Q: What stands out at this site?

A: A helical methionine, with greasy neighbours and a loop close by. The target is the C-terminal domain-containing protein of a Streptomyces TetR/AcrR family regulator. Every structure and binding effect here is computed, not measured.

Q: The target's sequence is MTRRPHGSLSSEEIIKGAFELAELESVDEMSMPGLGRHLGVGVTSISWYFRSKEELFEALTEEAARRLYELLPEFEEYPWDEHLREYFRTFRRIFLENPVLCDLIILRSPMQSEQAMVRYIARLDREIGVLRKAGFSAEQAARAYMTLSVYTRGCVLQERLHAMAGKPQDRDTSNSFEISTARGDLPAMTEVARYLSDSFATDADFEAGLSIIIDGLRGRLTEHKDARRGAGRSAAQADR

The 71-residue minibinder starts as GDEEAALLAPVVLRYHFHLPPNASRERIEKLEDWMRRRMRRVRRDPTEDNRFILRIFAAGLEILEARRRAA

How do they meet?

A: The binder's first and third helices surround that methionine, the target's Met117. Its second helix faces the target's Gln112, Ser113, Glu58 and Glu114. Each round makes substitutions in the best design so far and is compared with it.

Q: Do histidine 16 to valine and leucine 31 to glutamine make a better binder?

A: Yes, a better one is predicted, and both are kept. In helix 1, Val16 retains histidine's contacts with the target's Met117 and Tyr120, loses Ala116, and gains a backbone hydrogen bond to Met111. In helix 2, Leu31 had no steady partner, whereas glutamine's amide hydrogen-bonds to the target's Gln112. Either bond could help.

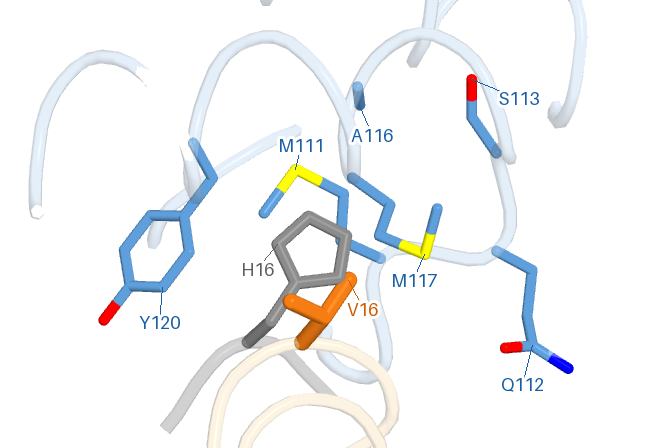
Histidine 16 to valine near the target's Met111, Met117 and Tyr120, with the old side chain gray, the new orange and target residues blue. Dashes in these pictures mark polar contacts in a single prediction; the text counts only contacts that most of the models share.

Q: Does phenylalanine 17 to serine, with aspartate 49 to tyrosine, outperform that design?

A: It is predicted to underperform badly, with no reliable placement. Phe17 in helix 1 lay against the target's Gln112, and Asp49 in helix 3 against its Val118. Serine may cover too little, or tyrosine may crowd.

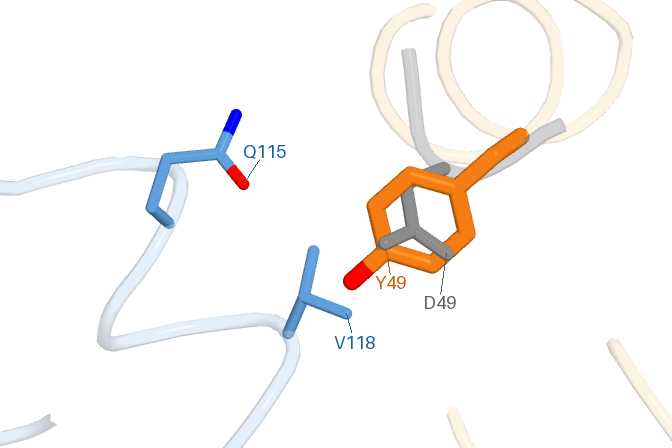
Aspartate 49 to tyrosine, overlaid on the earlier pose, near the target's Gln115 and Val118.

Q: If built, would valine 12 to asparagine with valine 42 to isoleucine come out ahead?

A: It is expected to fall far short, and its position is uncertain. Val12 in helix 1 touched the target's Met117 and Ile121, greasy partners ill suited to an amide. Val42 in helix 2 met the target's Glu114, where extra bulk might also hurt.

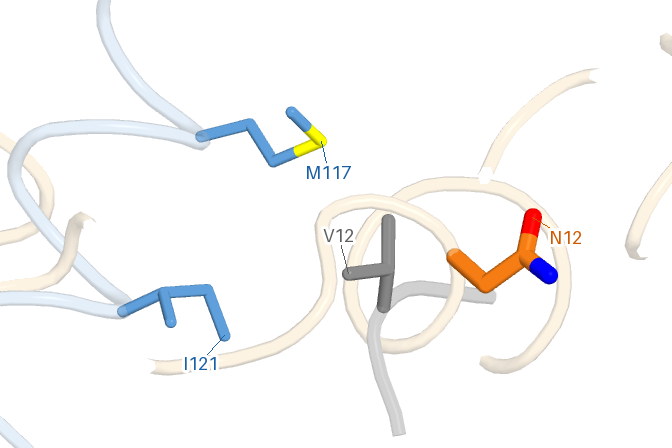
Valine 12 to asparagine, overlaid on the earlier pose, near the target's Met117 and Ile121.

Q: Summarise the consequence of phenylalanine 52 to histidine and phenylalanine 57 to leucine.

A: Greatly reduced predicted binding, with no dependable docking. These helix 3 rings covered the target's Met117, with Phe52 also reaching Val118 and Phe57 reaching Glu114. Both replacements offer less nonpolar surface, a plausible cost.

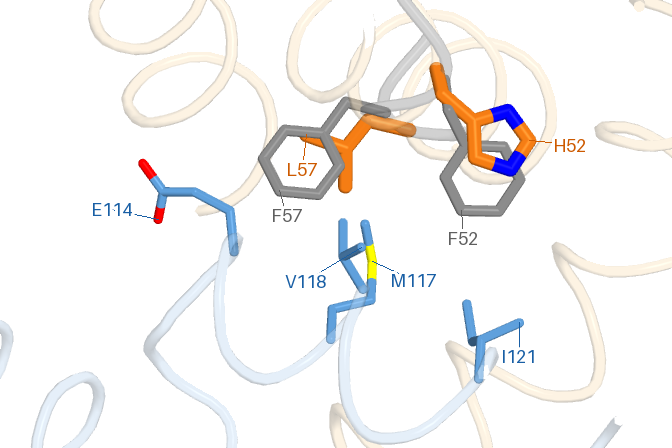
Phenylalanine 52 to histidine and phenylalanine 57 to leucine, near the target's Glu114, Met117, Val118 and Ile121.

Q: Suppose valine 16 to methionine and isoleucine 56 to tryptophan. Poorer or better?

A: Much poorer, by prediction. Met16 adds contact with the target's Met111 and Ala116. Trp56 in helix 3 keeps the target's Met117 and reaches Ile121, but the binder's Phe52 loses Met117. The large ring may disturb its neighbours, though the added contacts leave the drop unexplained.

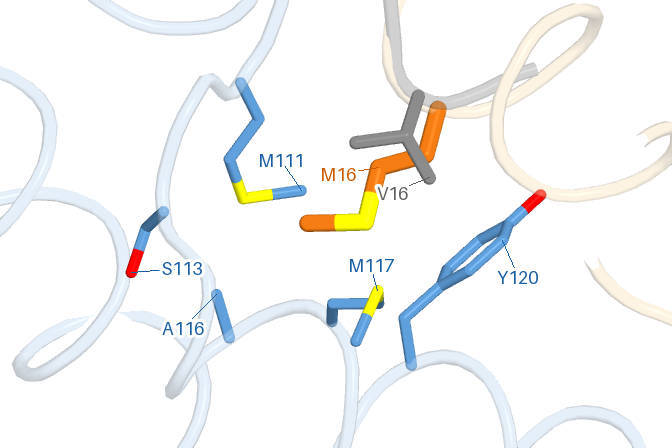
Valine 16 to methionine near the target's Met111, Ala116, Met117 and Tyr120.

Q: Do glutamate 32 to glutamine and arginine 67 to tyrosine give a better binder?

A: Yes, in the predictions, and both carry forward. These positions, in helices 2 and 3, have no steady target partner before or after, so contacts do not explain the gain.

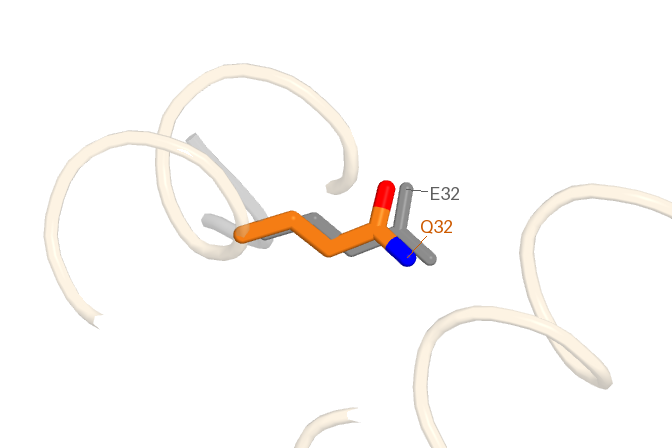
Glutamate 32 to glutamine, with no target residue close enough to draw.

Q: Is it correct that phenylalanine 17 to tyrosine with arginine 38 to lysine outperforms the best design so far?

A: Predicted performance is on par, so neither is kept. Tyr17 retains the target's Gln112, adds Met111 and hydrogen-bonds to the Ser113 backbone. In helix 2, Lys38 keeps arginine's salt bridge to the target's Glu58 but not to Glu114, and the binder's Arg41 also loses its Glu114 bridge. Gains and losses may cancel.

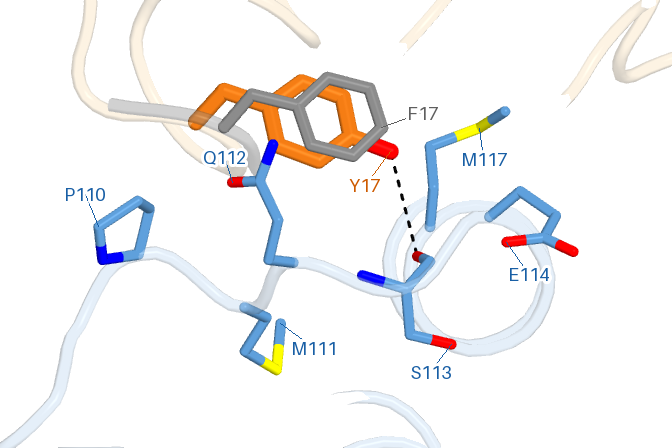
Phenylalanine 17 to tyrosine near the target's Met111, Gln112 and Ser113.

Q: Would aspartate 49 to glutamate with phenylalanine 57 to leucine win?

A: It would probably fall far short, as no trustworthy complex is predicted. Asp49 only grazed the target's Gln115 and Val118, while Phe57 rested on its Glu114 and Met117. Leu57 also featured in round 4, making it a suspect, though it never appears alone.

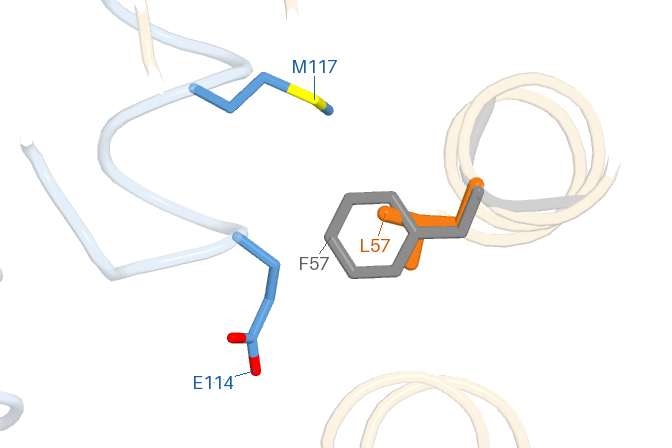
Phenylalanine 57 to leucine, overlaid on the earlier pose, near the target's Glu114 and Met117.

Q: What follows from tryptophan 34 to histidine and arginine 37 to lysine, both in helix 2?

A: Sharply reduced computed binding and an unresolved placement. Trp34 lay across the target's Gln112 and Ser113 and hydrogen-bonded to Glu58, a span histidine may not manage. Arg37 had no steady partner.

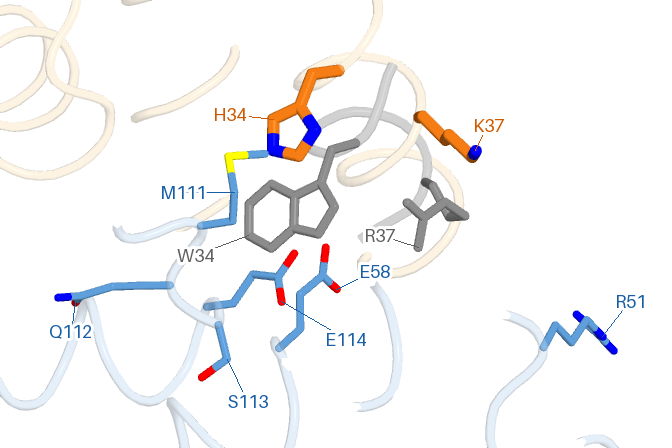
Tryptophan 34 to histidine and arginine 37 to lysine, near the target's Glu58, Gln112 and Ser113.

Q: With phenylalanine 17 to isoleucine and tryptophan 34 to tyrosine, does binding worsen or improve?

A: It is predicted to worsen greatly, leaving the docking in doubt. Both original rings leaned on the target's Gln112. Isoleucine has no flat face and tyrosine a smaller one than tryptophan, so the loop may lose its support.

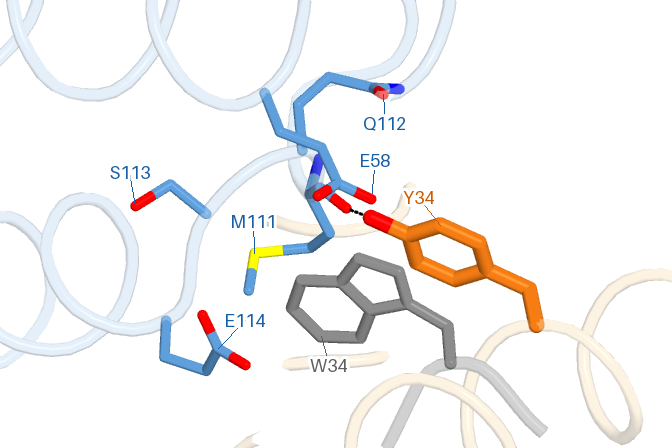
Tryptophan 34 to tyrosine near the target's Glu58, Gln112 and Ser113.

Q: Is the binder better with tyrosine 15 to phenylalanine and glutamine 31 to threonine?

A: No, it is modelled as far poorer. Phe15 in helix 1 keeps the target's Met146 but loses Tyr120. Thr31, perhaps too short, drops the bond to the target's Gln112. The binder's Phe17 also loses Gln112, and its Trp34 loses Ser113 and the Glu58 bond.

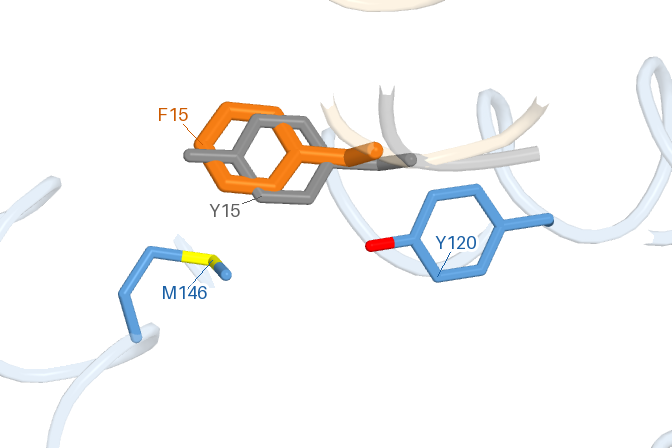
Tyrosine 15 to phenylalanine near the target's Tyr120 and Met146.

Q: Does glutamine 31 to histidine with arginine 37 to leucine outperform the best design so far?

A: It underperforms heavily in the predictions. His31 trades the bond to the target's Gln112 for contact with Met111, and position 37 still has no steady partner. The binder's Val16 loses its backbone bond and its His18 leaves the target's Pro110, suggesting a shifted grip on the loop.

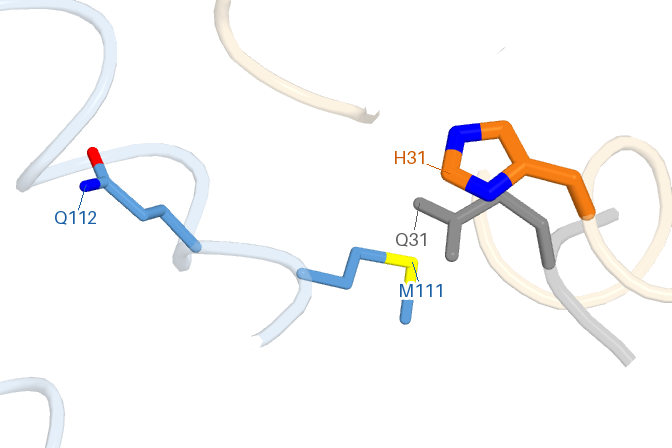
Glutamine 31 to histidine near the target's Met111 and Gln112.

Q: Would histidine 18 to arginine with isoleucine 56 to aspartate pull ahead?

A: It is expected to trail far behind, without a credible docking. His18, in the binder's loop, touched the target's Pro110. Ile56 touched its Met117, where burying a charged aspartate would probably be costly.

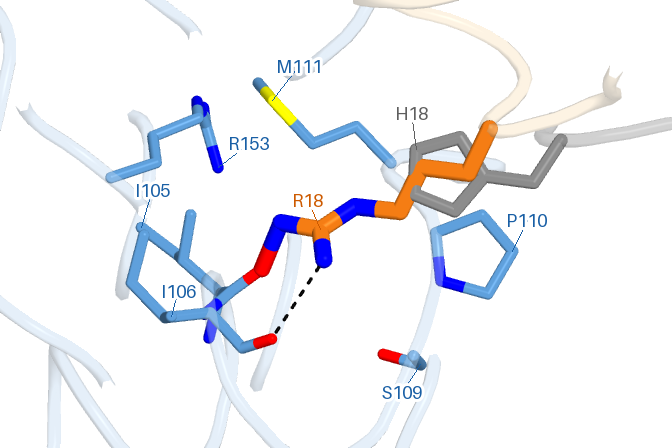
Histidine 18 to arginine near the target's Ser109, Pro110 and Arg153.

Q: Summarise histidine 18 to phenylalanine with glutamine 31 to alanine.

A: Much weaker predicted binding. Phe18 keeps the target's Pro110, but Ala31 cannot bond to Gln112 and merely brushes Met111. The binder's Val16 loses its backbone bond and its Tyr15 loses the target's Tyr120. New salt bridges, from the binder's Arg37 and Arg38 to the target's Glu58 and Glu62 respectively, apparently do not compensate.

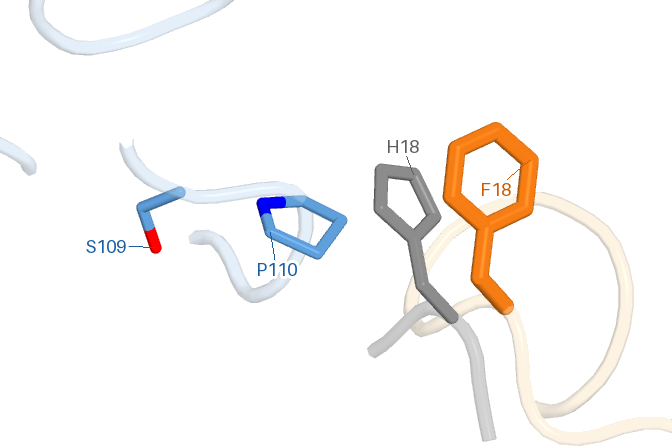
Histidine 18 to phenylalanine near the target's Ser109 and Pro110.

Q: Suppose arginine 37 to glutamate and phenylalanine 52 to aspartate. Poorer or better?

A: Far poorer by computation, with no settled position. Phe52 covered the target's Met117 and Val118, an unwelcoming surface for a charge. Arg37 had no steady partner, but glutamate there might repel the target's Glu58.

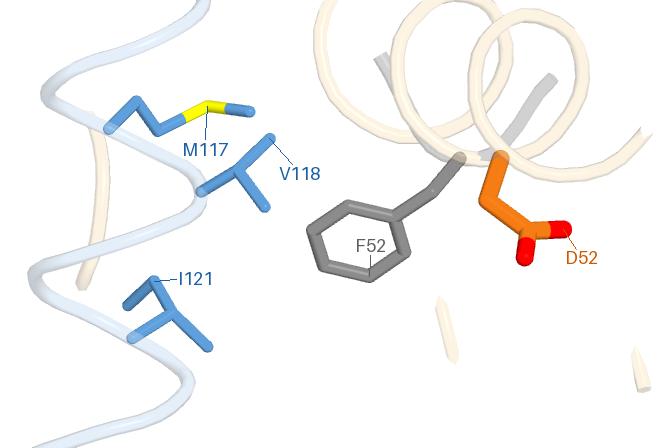
Phenylalanine 52 to aspartate, overlaid on the earlier pose, near the target's Met117, Val118 and Ile121.

Q: Do valine 16 to phenylalanine and histidine 18 to glycine make a better binder?

A: Yes, the prediction improves, and both stay. Phe16 gives up the backbone bond but spreads over the target's Met111, Ala116, Met117 and Tyr120, while Gly18 only skims Pro110. The binder's Tyr15 loses the target's Tyr120, and its Phe52 loses Met117. Met16 reached the same residues as Phe16 in round 5, so the ring's shape or glycine's flexibility may matter.

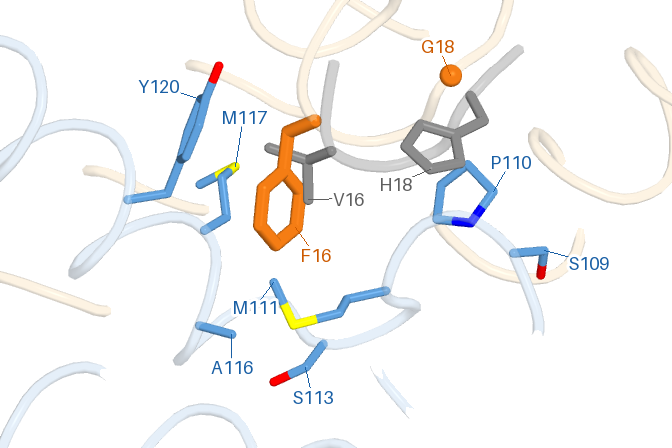
Valine 16 to phenylalanine and histidine 18 to glycine, near the target's Pro110, Met111, Met117 and Tyr120.

Q: Does phenylalanine 17 to histidine with isoleucine 53 to phenylalanine outperform that design?

A: It is predicted to do far worse, and cannot be placed reliably. Ile53 in helix 3 nestled among the target's Glu114, Met117 and Val118, where a ring may not fit. His17 may also cover the target's Gln112 less well.

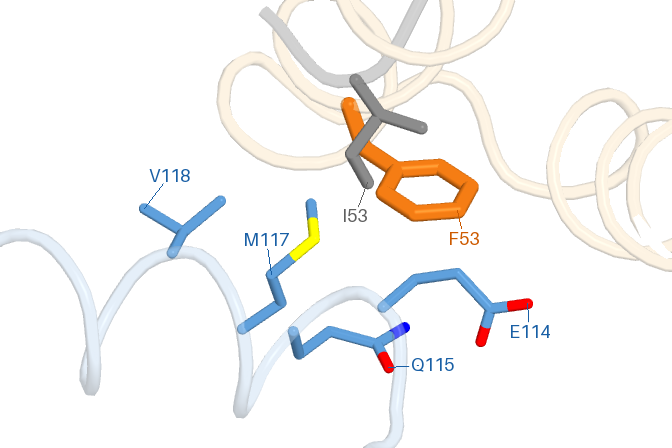
Isoleucine 53 to phenylalanine near the target's Glu114, Met117 and Val118.

Q: Which design is best overall?

A: That of round 16, with Phe16, Gly18, Gln31, Gln32 and Tyr67. It has a confidently modelled interface and is predicted to bind far better than the start. Its sequence is GDEEAALLAPVVLRYFFGLPPNASRERIEKQQDWMRRRMRRVRRDPTEDNRFILRIFAAGLEILEAYRRAA

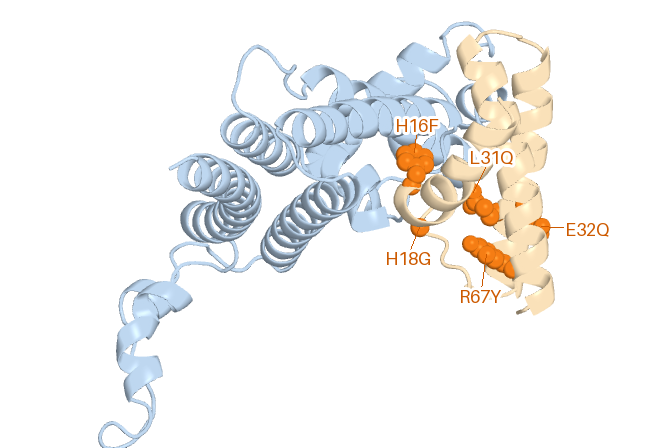
The final complex, target pale blue and binder pale orange, with side chains that differ from the start as orange spheres.

Q: What does this target want from a binder?

A: The predictions favor nonpolar cover around the target's Met117, Val118 and Ile121, from the binder's Val12, Phe16, Phe52, Ile53, Ile56 and Phe57, with Tyr15 against the target's Met146. Along the target's loop they favor aromatic rings at binder positions 17 and 34, and Gln31 bonding to the target's Gln112. The binder's Arg38 pairs with the target's Glu58 and Glu114.

They disfavor polar or charged groups on the greasy patch, big rings at 53 or 56, shrinking Phe17, Trp34 or Phe57, and replacing Gln31. Because substitutions come in pairs, each single-position preference remains an inference.